Researcher: The target is a KTSC domain-containing protein from Terriglobus: MTGSIRAMRYDEVGQVLTVDFRDWAGTTRYFEVPPAEWAALSAVFQKAAYLQQVLHPRHRSEHLQAA

The starting nanobody, numbered sequentially along its chain, is: ELQLVESGGGLVQAGGSLTVSCAASGDTSRIESMGWSRQAPGKERELVAEIKRSGIINYADTVKGRFTISRDNAKNTLYLQMNSLKPEDTAMYYCAANPVLSPTEIEIHWGQGTQVTVSG

This is the structural model for those sequences.
């Protein structure tokens, strides 16, 4: 894990989850994320662990380094 | 903008007690949950305790029965009362808040941390 999460945004129509990280660690976009998985992520106790252990391995993603 | 400032850390002997505090300022109206995480040298940050707007409280198994999270809404302050402290509890303790901006947008705000050192 490359930093703490600053924000998460979910696009329901496009089914894209965008995660911004703190400390200039950039942004990761996860594709084809169903609404049920966003709801689960929103509700869980340890969001960073859920993201890294459950969501990240099951979805194509794109990482953009901070400028 | 939401700001979080931790305080109350220090050195305490094993078996002792300590309370750490987190003062929240700025836009606190949308906070869905607040909590404490800790990070020991060489380890990953772990969420220790969380209190949701609904009043629901969650603890990590490693602190259940020893730590108590609470909130004073009048002071916008979150507390973590730590009892029966062990050397393994030594860590930087971070306050976190999860403001919900919309049904599809969540922010996570972190403080800079307060050090707790348990000798024993």

Modeller: All structures and effects on binding here are computed predictions, with no laboratory measurement behind them.

Researcher: What does I to L at position 108, in the binder's CDR3, do?

Modeller: Predicted affinity is higher, and this mutant becomes the incumbent. Both residues rest against target I5 and form a backbone-to-backbone hydrogen bond with target R6. Leucine also reaches target K47, and its backbone bonds to target R22. Elsewhere, binder S33 and A96 meet target F45 as binder N58 leaves it, and binder N98 meets K47. Moving the side chain's branch one carbon outward may let the loop settle more closely.

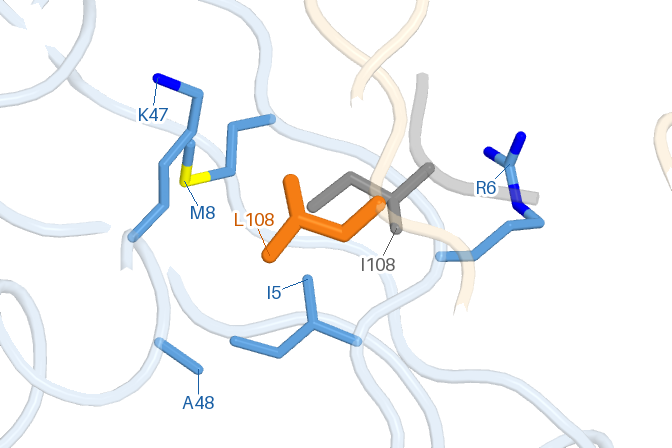
I to L at position 108, with the old side chain gray, the new one orange, and target residues including I5, R6 and K47 blue. Only one of the repeated predictions is pictured each time, with dashes for its possible hydrogen bonds; only those that persist from model to model count as bonds in the text.

Researcher: Keeping L108, what about N to Q at position 98, also in CDR3?

Modeller: That brings a large predicted gain, so Q98 is carried forward. Asparagine already hydrogen-bonds to the backbone of target F45 and lies against target K47. Glutamine keeps both contacts, adds packing against F45 and forms a hydrogen bond to K47. Its extra methylene probably gives the same amide group the reach to engage both residues more fully.

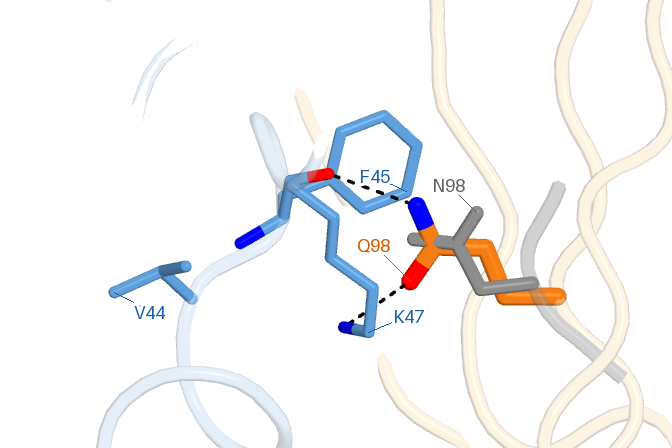
N to Q at position 98, beside target V44, F45 and K47.

Researcher: How does Q to I at position 98 compare?

Modeller: Predicted affinity decreases sharply, and Q98 stays. Isoleucine still touches target K47, but both hydrogen bonds and the packing on target F45 disappear. Binder A96 also leaves F45, and binder H109 loses its bond to target R22, although binder I106 gains contact with target M8. A short, branched hydrocarbon seems a poor substitute for glutamine's reach and polar tip.

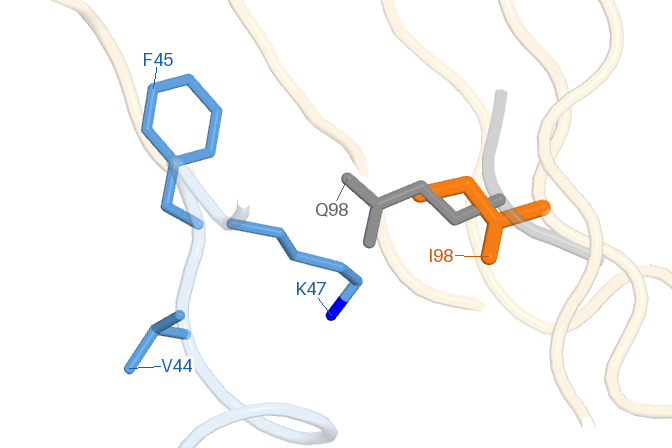
Q to I at position 98, with target V44, F45 and K47.

Researcher: And L to Y at position 108?

Modeller: It is a predicted loss, so the incumbent keeps leucine. Tyrosine holds on to target I5 and R6 but gives up target K47 and R22, and the binder shifts its position. Binder S33 and A96 come off target F45 while binder N58 moves onto it, and binder R45 ends up near target R22, pairing two positive charges. The ring may be too bulky to fit without displacing its neighbours.

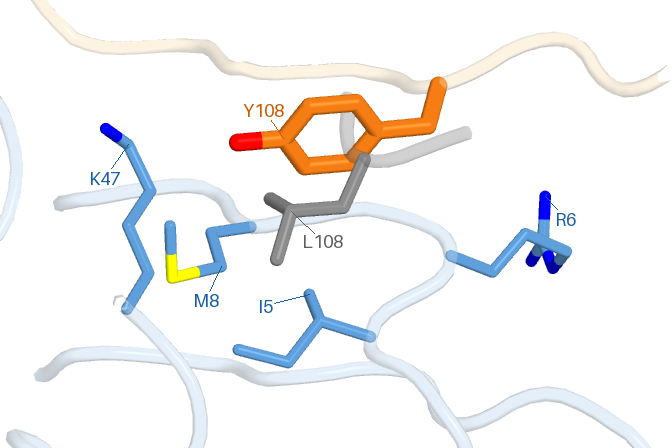
L to Y at position 108, among target I5, R6, M8 and K47.

Researcher: What happens with P to V at position 99 in CDR3?

Modeller: The mutation is predicted to diminish binding and is dropped. Neither residue has a lasting contact with the target, so the effect looks indirect. Neighbouring Q98 loses its bond to the backbone of target F45, and binder S33 and A96 lose F45 too. New hydrogen bonds from binder R45 and W110 to target S4 and I5 apparently do not compensate. Proline's rigidity may help hold the loop in shape.

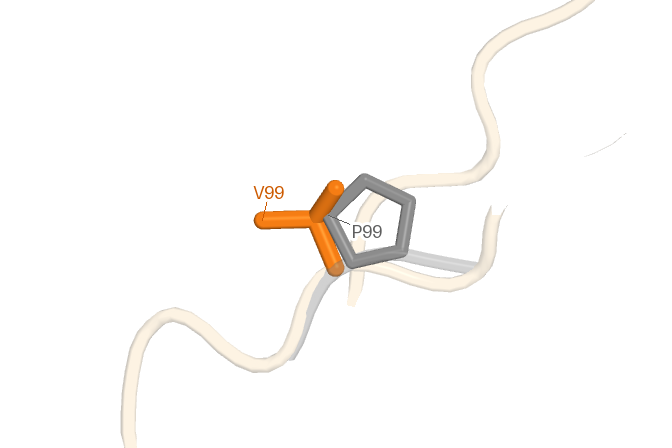
P to V at position 99, with no target residue near enough to be drawn.

Researcher: Further along CDR3, what about H to Q at position 109?

Modeller: Predicted affinity is much lower, and histidine remains. Both residues hydrogen-bond to target R22, so the local contact does not explain the result. Elsewhere, binder S33 separates from target F45 and binder I106 from target K47, which may reflect a less snug fit.

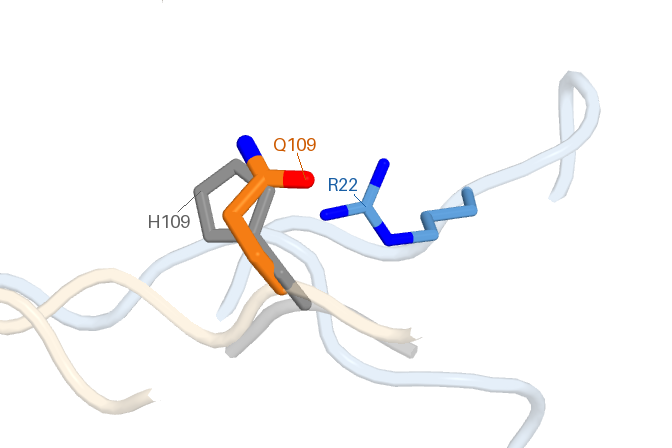
H to Q at position 109, next to target R22.

Researcher: What does Q to L at position 98 give?

Modeller: A large predicted loss, leaving the incumbent as it is. Like isoleucine, leucine keeps only the packing against target K47, with neither hydrogen bond and no contact with target F45. Binder S33 loses F45 and binder H109 loses target R22, despite new binder contacts with target Q46 and M8. Two differently branched hydrocarbons now fare alike, suggesting that hydrophobic bulk alone is not enough here.

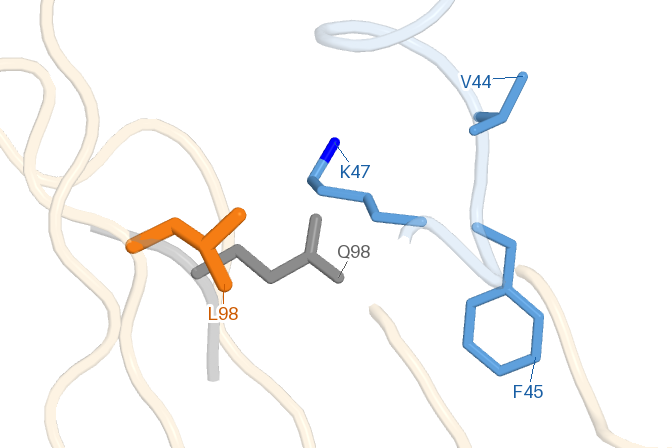
Q to L at position 98, alongside target V44, F45 and K47.

Researcher: How about L to E at position 108?

Modeller: Predicted affinity increases, and the incumbent now carries E108 with Q98. Glutamate preserves the packing on target I5 and the backbone-mediated bonds to target R6 and R22. Binder I106 gains target M8. Target K47, however, loses its packing with binder positions 106 and 108 and its hydrogen bond with Q98. A negative charge may suit surroundings that include R6, R22 and K47, but no salt bridge appears, so that is only an inference.

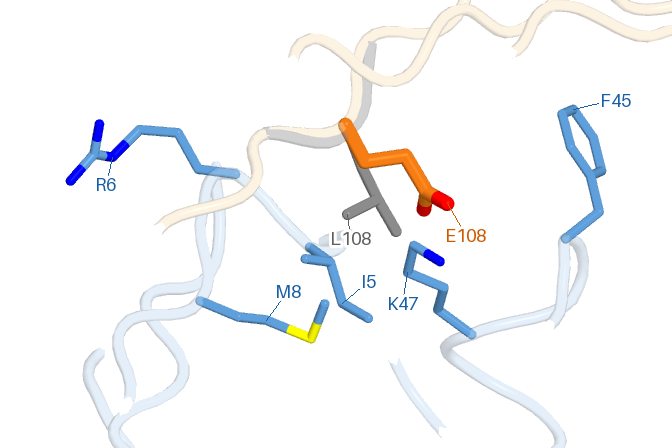
L to E at position 108, with target I5, R6, M8, F45 and K47.

Researcher: On that background, what does H to W at position 109 do?

Modeller: Predicted affinity is essentially unchanged, so H109 is retained. Tryptophan replaces the hydrogen bond to target R22 with packing against the same residue. Aromatic rings often lie favorably against arginine, and one interaction may roughly pay for the other.

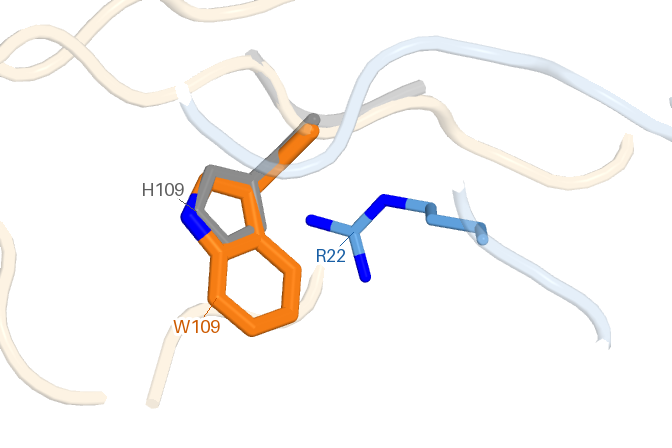
H to W at position 109, beside target R22.

Researcher: And Q to H at position 98?

Modeller: There is no clear predicted gain or loss, and glutamine stays. Histidine lies against target F45 and K47 as glutamine does, but lacks the bond to the F45 backbone. Binder S33 loses F45, while binder R45 gains a backbone hydrogen bond with target Q46. The bond from position 98 thus seems dispensable in this setting, where a polar side chain still covers both target residues.

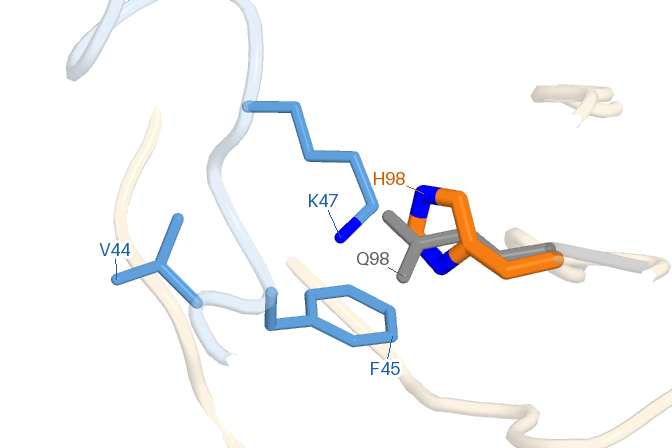
Q to H at position 98, near target V44, F45 and K47.

Researcher: What about Q to I at position 98 now that E108 is present?

Modeller: Predicted affinity is lower, and the mutant is set aside. This time isoleucine touches both target F45 and K47, but its side chain cannot bond to the F45 backbone. Binder S33 loses F45, and binder K52 in CDR2 loses its bond to the backbone of target A43. Histidine touches the same two residues without a penalty, so shape or polarity probably matters beyond simple contact.

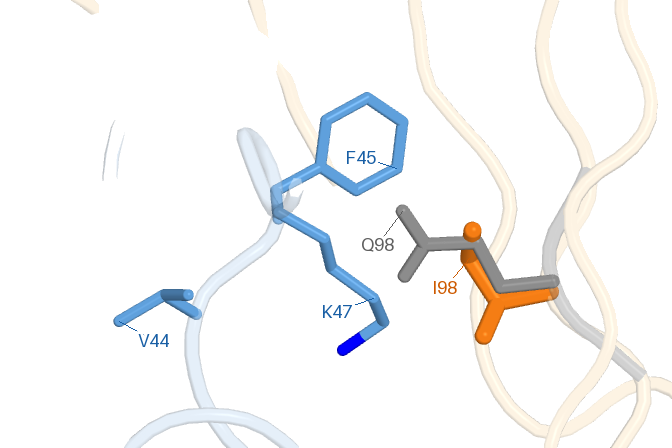
Q to I at position 98, shown with target V44, F45 and K47.

Researcher: What follows from E to N at position 108?

Modeller: A steep predicted loss, so E108 is kept. Glutamate contacts target I5, R6 and R22, whereas the asparagine mutant cannot be placed reliably on the target, leaving no new contacts to interpret. Asparagine is shorter and uncharged, and may offer neither leucine's packing nor glutamate's attraction to a basic patch.

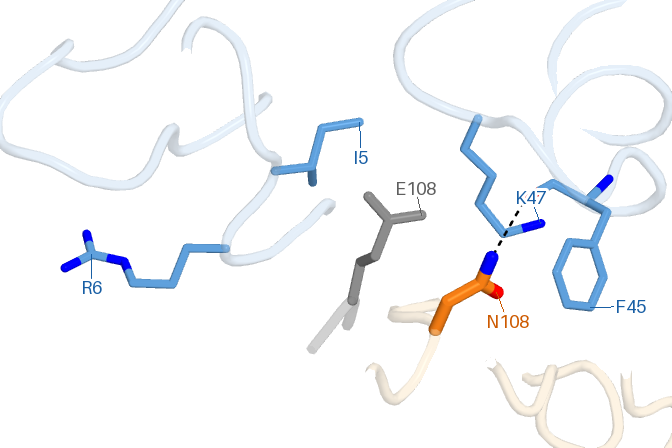
E to N at position 108, with target I5, R6, F45 and K47.

Researcher: Next door in CDR3, how does E to S at position 107 fare?

Modeller: Predicted affinity holds about level, and the incumbent stands. Glutamate only grazes target R6 and A7, while serine sits against A7. Removing the charge and shortening the side chain makes little difference, which suggests that E107 contributes little to the interface.

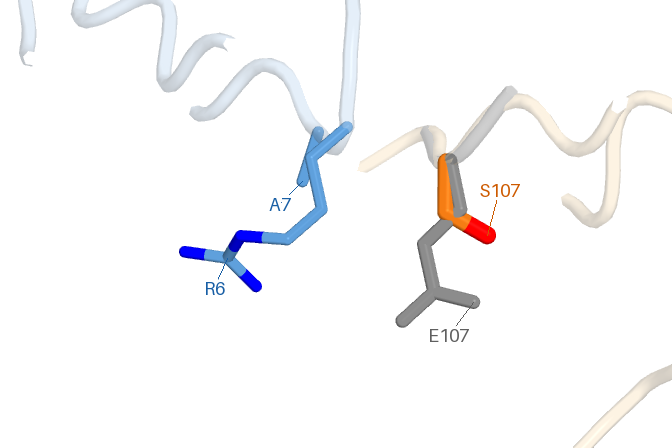
E to S at position 107, next to target R6 and A7.

Researcher: And H to S at position 109?

Modeller: Predicted affinity is about the same, and histidine is kept. Serine also hydrogen-bonds to target R22. With E108 present, this position accepts both a small polar residue and a large aromatic one. The glutamine mutant had L108, so its loss could depend on that neighbour, though the contacts do not settle the question.

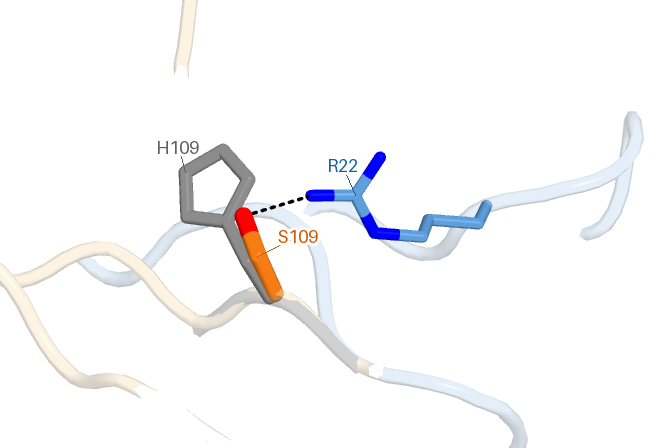
H to S at position 109, alongside target R22.

Researcher: In CDR1, what does G to Q at position 35 do?

Modeller: It is predicted to diminish binding greatly, so glycine stays. G35 just brushes target F45, and glutamine finds no stable target contact. Binder S33 and A96 lose their packing on F45 and binder Q98 loses its bond to that residue's backbone, although binder N58 picks up a contact with it. Having no side chain, glycine probably leaves the room that the ring and its surrounding residues need.

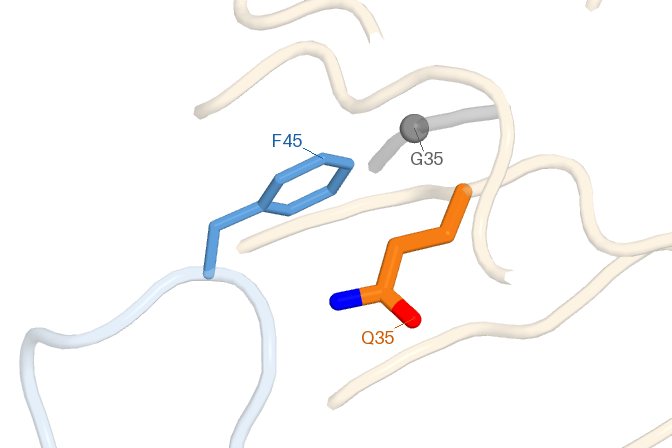
G to Q at position 35, with target F45.

Researcher: Back in CDR3, what about I to S at position 106?

Modeller: Predicted affinity is far lower, and the incumbent keeps I106. Isoleucine nestles against target M8, W38 and S42 while its backbone pairs with that of M8. The serine mutant has no trustworthy bound arrangement, so its contacts are unknown. A small polar side chain would presumably leave this largely hydrophobic patch between strand and helix unfilled.

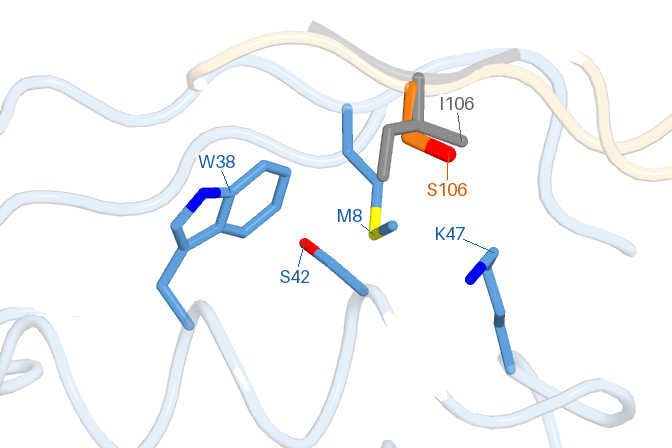
I to S at position 106, with target M8, W38, S42 and K47.

Researcher: What does T to F at position 104, in the same loop, change?

Modeller: Predicted affinity hardly moves, and threonine remains. Both residues pair backbone to backbone with target Y10 and lie against Y10 and target E12. The larger ring finds no additional partner, so the main chain may matter more here than the side chain.

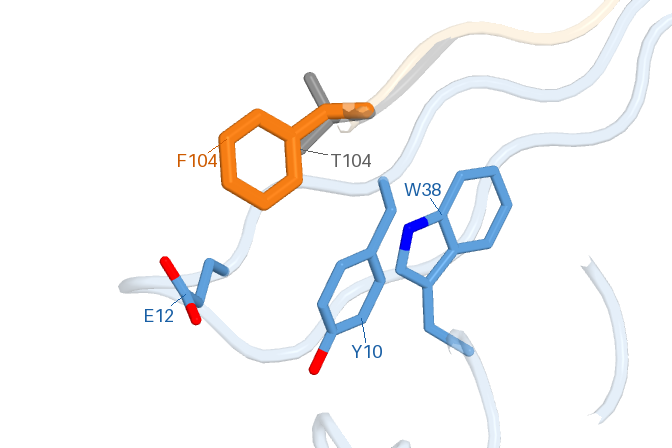
T to F at position 104, near target Y10, E12 and W38.

Researcher: Which design comes out best overall?

Modeller: The one with N to Q at position 98 and I to E at position 108, the latter reached by way of leucine. Its predicted affinity is much higher than the starting nanobody's, and its interface is modelled with confidence. Its sequence is: ELQLVESGGGLVQAGGSLTVSCAASGDTSRIESMGWSRQAPGKERELVAEIKRSGIINYADTVKGRFTISRDNAKNTLYLQMNSLKPEDTAMYYCAAQPVLSPTEIEEHWGQGTQVTVSG

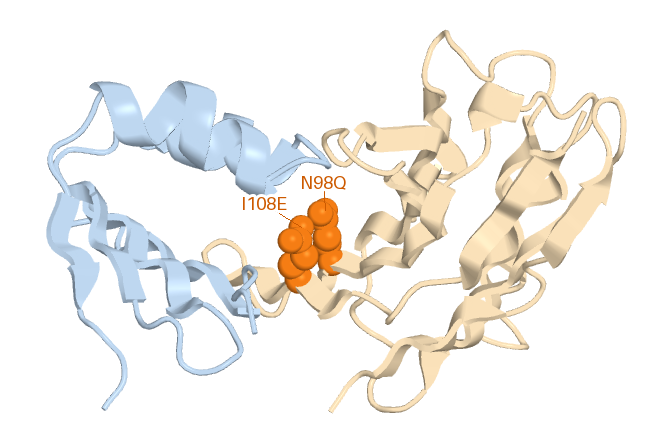
The whole final complex, with the target pale blue, the binder pale orange, and the changed side chains Q98 and E108 as orange spheres.

Researcher: So what does this target want from a binder?

Modeller: The predictions favor two areas of contact. In one, CDR3 runs along a target strand, with the backbones of binder T104, I106 and E108 pairing with target Y10, M8 and R6. Position 106 appears to need a hydrophobic side chain such as isoleucine. At 108, glutamate does best, followed by leucine, and both pack on target I5 while keeping a backbone bond to target R22.

In the other, binder S33, L47, E50, A96 and Q98 surround target F45, with binder K52 bonding to the backbone of target A43 nearby. Here the predictions favor glycine at 35, proline at 99, and a polar residue at 98 large enough to pack on both target F45 and K47, either glutamine or histidine.

Binder positions 104, 107 and 109 allow some variation, though without predicted gain. The predictions argue against isoleucine or leucine at 98, tyrosine or asparagine at 108, glutamine at 109 beside L108, a small polar residue at 106, and added bulk at 35, where target F45 seems to need the space.